# Swapping side chains on a minibinder for a Knr4/Smi1-like protein

The target is a Knr4/Smi1-like domain-containing protein from Arenicella chitinivorans.

Target sequence: MKQIDKIIDDLKHKYSTVEVGKGVDELELKSVEKKLSVTFPADYKYFLMKYGYLASDGPDILGLGCDPDYDEYYSMLFFTLYDRNGEVPTFFTPRPANTVIVGAYGGGGHFFLHCEESSRSGAVELLLDELNGKPDKLKWQSFTEYLAHYA

Starting binder: KKEKEKKEEEELEKILSEAYKKIVEEVISLLEEGKITFEEAAKKFFRLEKEVYEKFDEKIKELNPELVKALKRIRTKVTNEFRKKLLEFK

Folding the sequences together gives this model.
Amino acid sequence: MKQIDKIIDDLKHKYSTVEVGKGVDELELKSVEKKLSVTFPADYKYFLMKYGYLASDGPDILGLGCDPDYDEYYSMLFFTLYDRNGEVPTFFTPRPANTVIVGAYGGGGHFFLHCEESSRSGAVELLLDELNGKPDKLKWQSFTEYLAHYA
Amino acid sequence: KKEKEKKEEEELEKILSEAYKKIVEEVISLLEEGKITFEEAAKKFFRLEKEVYEKFDEKIKELNPELVKALKRIRTKVTNEFRKKLLEFK
Repeated sequence: MKQIDKIIDDLKHKYSTVEVGKGVDELELKSVEKKLSVTFPADYKYFLMKYGYLASDGPDILGLGCDPDYDEYYSMLFFTLYDRNGEVPTFFTPRPANTVIVGAYGGGGHFFLHCEESSRSGAVELLLDELNGKPDKLKWQSFTEYLAHYA
Repeated sequence: KKEKEKKEEEELEKILSEAYKKIVEEVISLLEEGKITFEEAAKKFFRLEKEVYEKFDEKIKELNPELVKALKRIRTKVTNEFRKKLLEFK
């Protein structure tokens, strides 16, 4: 996971206002996995435990451990549950099973991280609510690759 | 300096909220009149919203990068508000 640490450091040099959290412990992480019925890939677990989340004047990376008043902007748990429960309807795109939301794309879409015990685990894809959910080029093979494309 | 920056943040948020509100009203009006579909409404809203965001982002990131974070939070709120409005028309 040294690669994630380097990428975070690169982001801190590229953007003016990068903020990370303190992370969460394994007990809280397991509780969230159970609540969402997912198994987080190892690199995203590392990010959640060490950094929690990232907010910046560039990308935001949704996670855990942010101030509760800011859950609706930075919490992966909040975004994923809100989307699943239809409280903020996403009319136009069926969601893949066993995914969580790790980012927002300029208003009209969200980045989904696959968290299943399969060959797809760790892939990130952009689903655009207004465009039938089929972006041409917007898949990453891991959370680490997704994070790196911002650096 | 700090008081000036806070006033600038408040003024920017007010202007941005007014711009987004007008976009929501325009798109919802077209839906109500039957001139566009739900998919067309979403495409139109997100295109117009992106134009507003990019203009403000370009302007303010040299002056106060912390305002970019606020801009992004406002963007999230407005997007969620629009999605709720769209649900009311189903």

Every structure and binding outcome here is a computed prediction, and none has been measured.

## Step 1: R73→L + L86→Y

The binder's R73, on helix 3, lies against target Y70 and Y73 and hydrogen-bonds to Y74. Farther along that helix, L86 touches target F91. If I had to sum up the prediction for this pair, it would be "much worse."

The variant has no reliable docked position. Leucine cannot make arginine's hydrogen bond, which may matter, but the bulkier tyrosine could also be responsible. We keep the starting sequence as the working design.

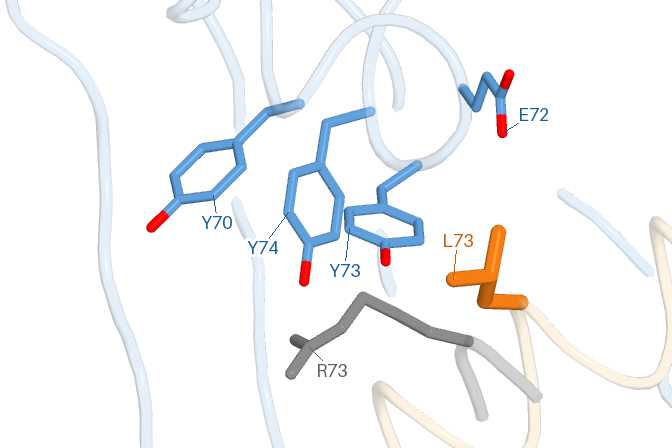
R73→L beside target Y70, Y73 and Y74, with the old side chain in gray, the new one in orange and target residues in blue. Here and below, any dashes link polar atoms that lie close in one sampled model; some don't hold up in repeat predictions, and the text doesn't count them.

## Step 2: F46→Q + R73→M

Binder F46, on helix 2, rests against target G107, G108 and E130, while R73 meets the tyrosine cluster. These swaps are expected to weaken the complex severely.

Again the binder finds no convincing placement. Methionine keeps much of arginine's reach without its polar tip, and glutamine gives up a flat aromatic face. Either loss could be costly, and both swaps are dropped.

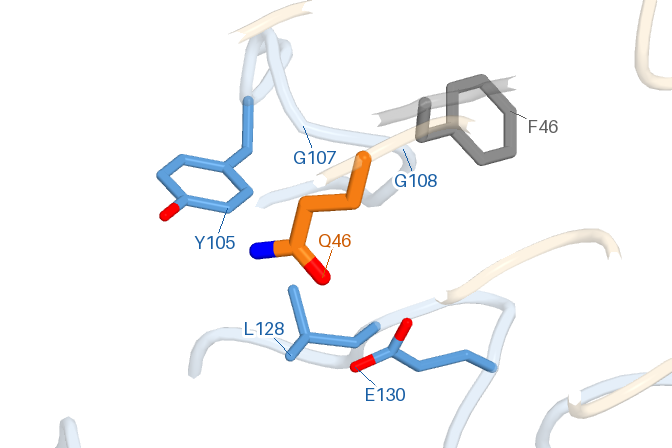
F46→Q near target G107, G108 and E130.

## Step 3: K72→L

The binder's K72, on helix 3, hydrogen-bonds to the backbone of target S56 and G58 and forms a salt bridge with D60. Carrying K72→L, the binder is predicted to bind far worse than the working design.

This single swap leaves the docking uncertain. Backbone carbonyls and a carboxylate make a natural site for lysine's amino group, and leucine presumably leaves them without a partner. The lysine stays.

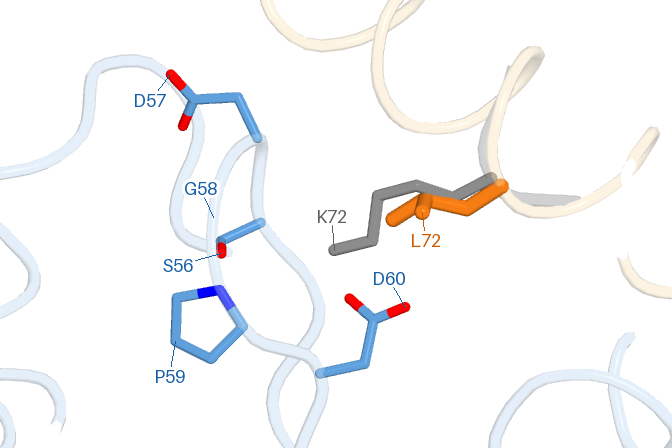
K72→L laid onto the earlier design's pose, with target S56, G58 and D60.

## Step 4: T79→R

Binder T79, also on helix 3, has no consistent contact with the target. Basically, T79→R pushes predicted binding downward.

The arginine hydrogen-bonds to target H110 and pairs with D129, while binder F38 gains contact with target F91 and L86 loses it. These contacts don't explain the decline, so an added salt bridge is no guarantee of progress. We keep threonine.

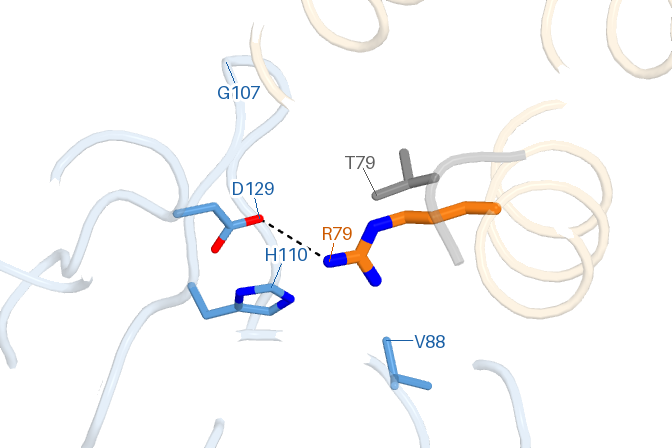
T79→R with target H110 and D129.

## Step 5: F46→L + K77→M

Binder F46 covers target G107, G108 and E130, and K77 on helix 3 only grazes target E72 and Y73. Applied to the working design, the pair strongly disfavors binding in the model.

The leucine sits against target F91 and F92 instead, and the methionine touches Y73. Binder N80 and R83 both leave target V88, and K84 loses its hydrogen bond to Y82. This looks like a shifted binder that gives up more than it gains, though I can't tell which swap moves it. Neither is kept.

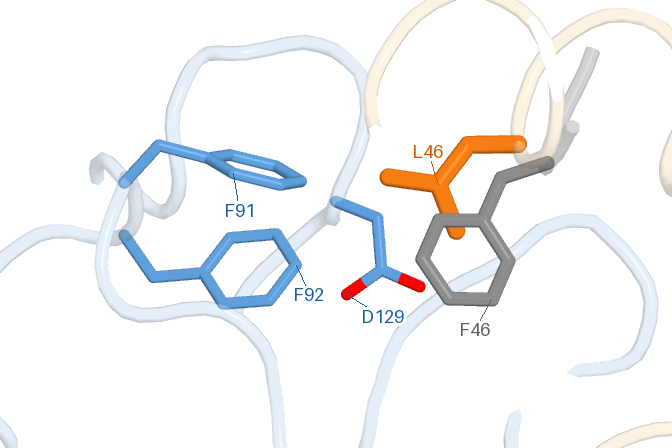
F46→L near target F91 and F92, with the old binder laid onto the new pose.

## Step 6: E49→K

The binder's E49, on helix 2, just brushes target G106. The prediction is that E49→K makes a looser binder than the working design.

The lysine finds no steady partner. Binder N80 and R83 move to target Y82, while the N80–V88 contact, the R83–D129 salt bridge and the K84–Y82 hydrogen bond disappear. The cost may therefore be indirect, through the seating of helix 3. Glutamate stays.

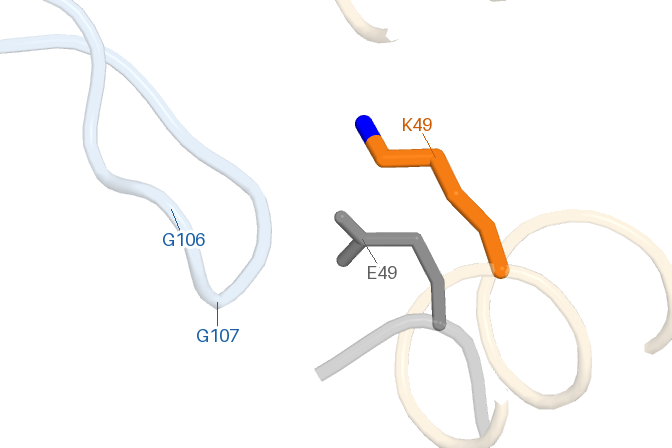
E49→K beside target G106 and G107.

## Step 7: N80→R

Binder N80, on helix 3, leans on target V88. In a word, the forecast for N80→R is "better."

The arginine lies against target E72, F78 and Y82 and hydrogen-bonds to the E72 backbone. Its length probably lets it reach a site that asparagine cannot, where its flat, charged end suits both aromatic rings and a carbonyl.

On helix 2, F46 gains target P89, K50 gains E130 and Y53 gains G108. That comes at the price of the binder's R83 contact with V88, K84 bond to Y82 and L86 contact with F91. N80→R joins the working design.

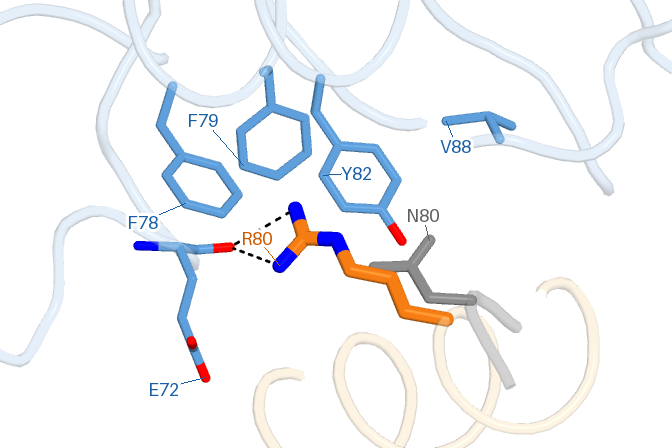
N80→R among target E72, F78, Y82 and V88.

## Step 8: K72→E

Binder K72 is the lysine that engages the target's S56 and G58 backbone and D60. Reversing its charge is expected to weaken the complex drastically.

No dependable pose emerges. Glutamate has no hydrogen to offer the carbonyls and would likely repel D60. Together with the leucine result, this suggests the site needs a positively charged donor, so we keep K72.

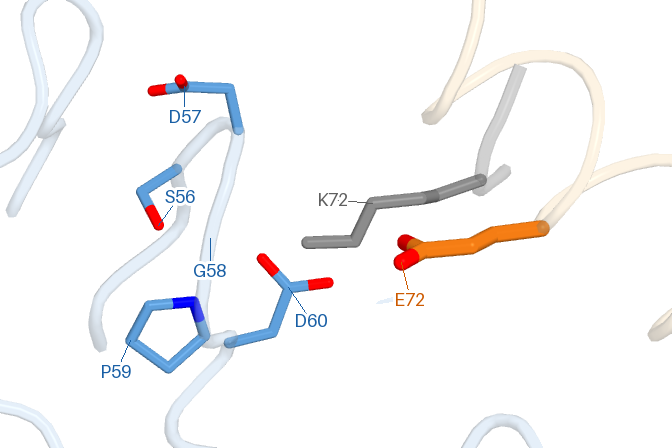
K72→E laid onto the earlier design's pose, with target S56, G58 and D60.

## Step 9: R73→F + L86→N

The binder's R73 now nestles against target Y70, Y73 and Y74, still hydrogen-bonded to Y74, while L86 only skims P89. With both swaps, the binder is modelled as binding far worse than the working design.

The prediction cannot settle on a placement. A phenyl ring might seem a good match for tyrosines, but like leucine and methionine it lacks arginine's charge and hydrogen bonding. That common thread is only suggestive, since each came with a second swap. The pair is discarded.

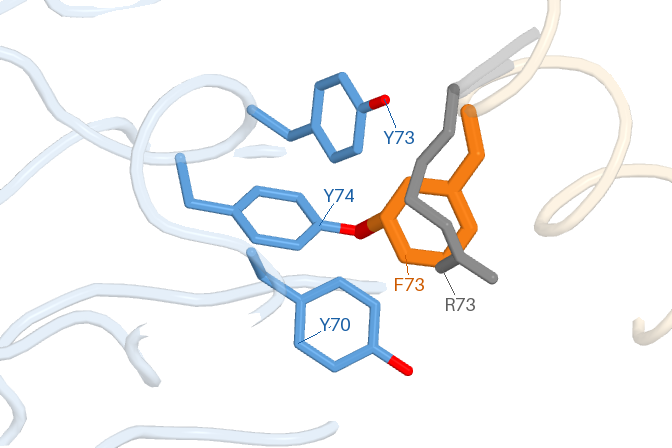
R73→F beside target Y70, Y73 and Y74.

## Step 10: A42→G + R75→L

Binder A42, on helix 2, touches target F91, and R75, on helix 3, makes glancing contact with G106. Together, the swaps push computed binding down.

Glycine scarcely reaches F91, and leucine has no regular partner. Removing the methyl group may cost both packing and helix stability, although the lost arginine could contribute too. The working design is unchanged.

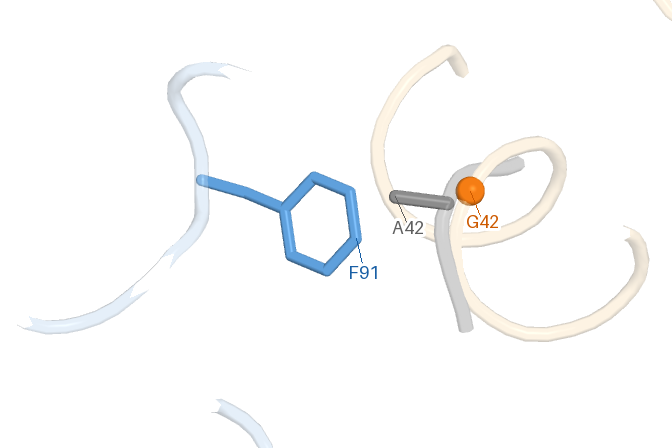
A42→G next to target F91.

## Step 11: L87→E

The binder's L87, near the end of helix 3, sits on the target loop made of E87, V88 and P89. L87→E is predicted to disfavor binding heavily.

The new glutamate keeps only P89, and binder F46 and K50 lose target P89 and E130, respectively. Binder E49 also moves away from the like-charged D129, evidently without making up the loss. A carboxylate is probably a poor fit for a largely nonpolar patch with an acidic neighbor. Leucine stays.

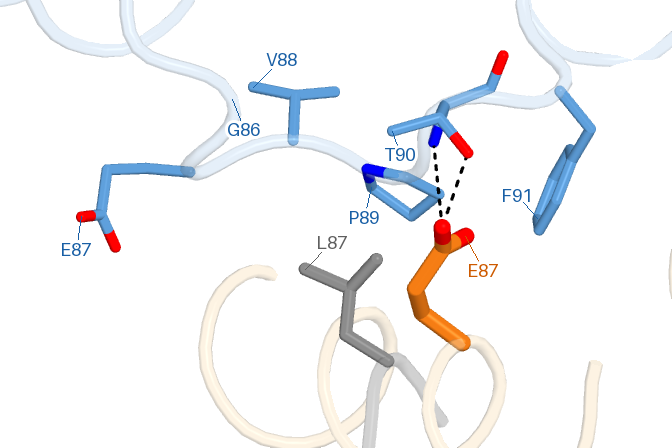
L87→E against the target loop containing E87, V88 and P89.

## Step 12: K69→L + L87→M

Binder K69, on helix 3, hydrogen-bonds to the target's T17 backbone, forms a salt bridge with E19 and lies along A55, S56 and D57. Binder L87 covers target E87, V88 and P89. The pair likely makes a looser binder, going by the prediction.

Leucine touches the same residues as the lysine but makes neither polar bond, and methionine retains V88 and P89. Binder P65 gains target S16, while E66 leaves T17. I suspect the missing polar bonds, but this step cannot separate the swaps. Neither is adopted.

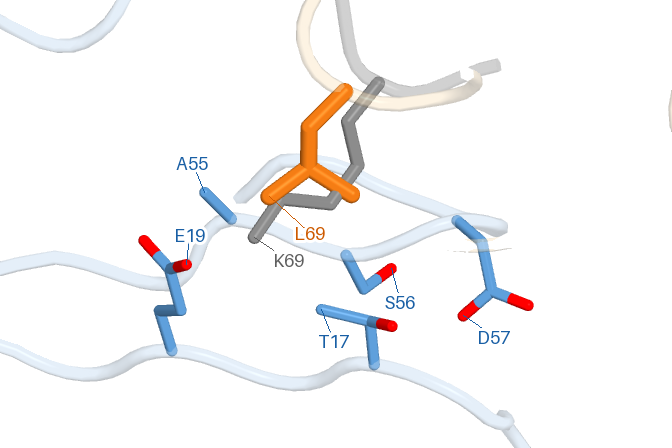
K69→L with target T17, E19 and S56.

## Step 13: E25→N + K90→E

In the working design, neither E25 on helix 1 nor K90 at the binder's C-terminus holds a steady contact with the target. My one-word summary of this prediction is "better."

The asparagine still has no partner. The glutamate settles against target P89 and T90, hydrogen-bonding to both the backbone and side chain of T90, while binder K50 and Y53 lose their packing against target E130 and G108. A carboxylate suits a threonine's NH and hydroxyl, so securing the tail is a plausible explanation, though neither swap is tested alone. Both enter the working design.

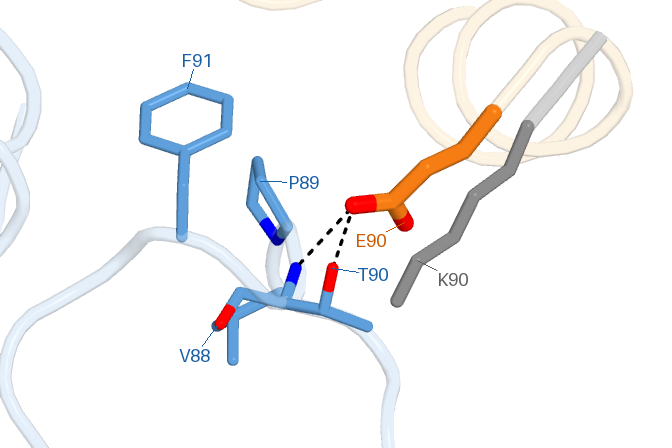
K90→E beside target P89 and T90.

## Step 14: K69→L

Here binder K69 changes by itself, starting from its hydrogen bond to target T17, its salt bridge with E19 and its contact with A55 and S56. The swap is expected to weaken the complex.

Leucine touches target T17, S56 and D57 without polar bonds. Elsewhere, binder F46 trades target P89 and F92 for G107, K43 reaches E130, and R83 comes near the like-charged target R95. As in step 12, nonpolar contact seems unable to replace lysine's charged tip, and K69 is retained.

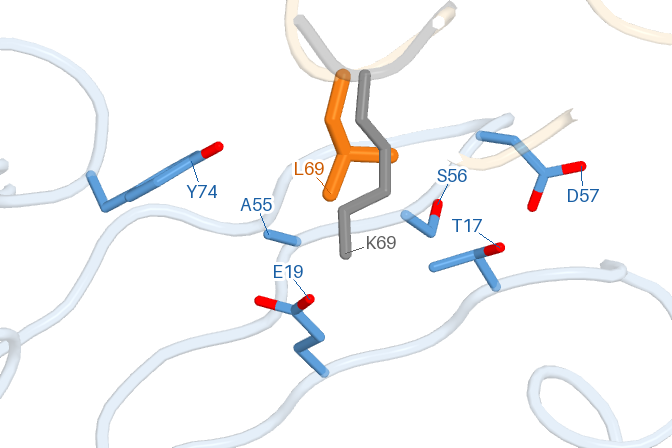
K69→L with target T17, E19, S56 and D57.

## Step 15: R83→A + E90→V

The binder's R83, on helix 3, forms a salt bridge with target D129, and E90 holds onto P89 and T90. Carrying these swaps, the binder is predicted to bind much worse than the working design.

Alanine makes no lasting contact, and valine hardly reaches T90. Binder E39 and A42 lose target F91 and F46 loses F92, with new contacts appearing at target G108, G106 and S16. Removing both polar anchors may release this end of the interface, but I can't apportion the effect. Both swaps are rejected.

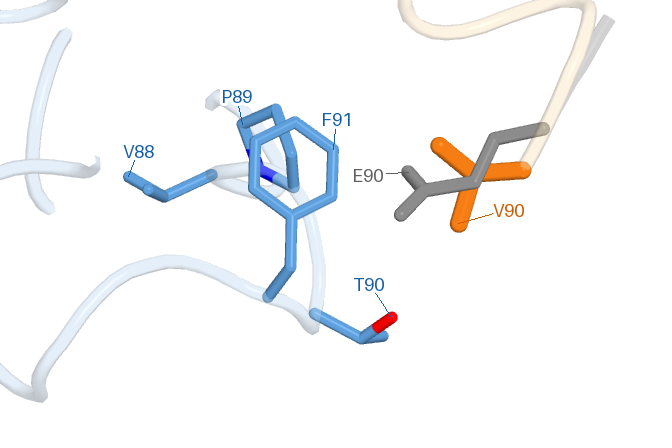
E90→V near target P89 and T90.

## The resulting design

The best design overall comes from step 13 and carries E25→N + N80→R + K90→E. It is predicted to bind far better than the starting binder, with a confidently modelled interface.

Final binder: KKEKEKKEEEELEKILSEAYKKIVNEVISLLEEGKITFEEAAKKFFRLEKEVYEKFDEKIKELNPELVKALKRIRTKVTREFRKKLLEFE

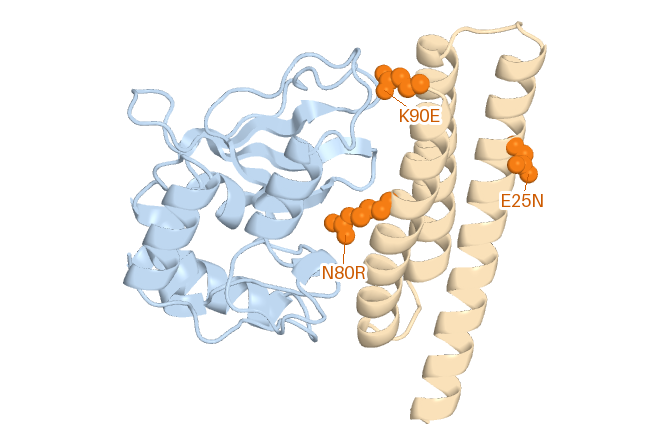
The whole final complex, with the target in pale blue, the binder in pale orange and side chains that differ from the start as orange spheres.

## What this target wants

The predictions favor long, positively charged side chains at particular sites along binder helix 3. Single swaps support K72 for the target's S56–D60 loop, K69 for T17 and E19, and R80 for E72, F78 and Y82. Binder R73 at the tyrosine cluster and R83 at target D129 also look worth keeping, though they were changed only in pairs.

Around the target's V88–F92 loop, the models favor mostly nonpolar contact, most clearly from binder L87, with F38, A42 and F46 alongside. A terminal hydrogen-bond acceptor such as E90 appears to suit target T90.

They disfavor leucine at binder positions 69 and 72 and glutamate at 72 and 87. Nor is positive charge welcome everywhere, since arginine at 79 and lysine at 49 both lower predicted binding.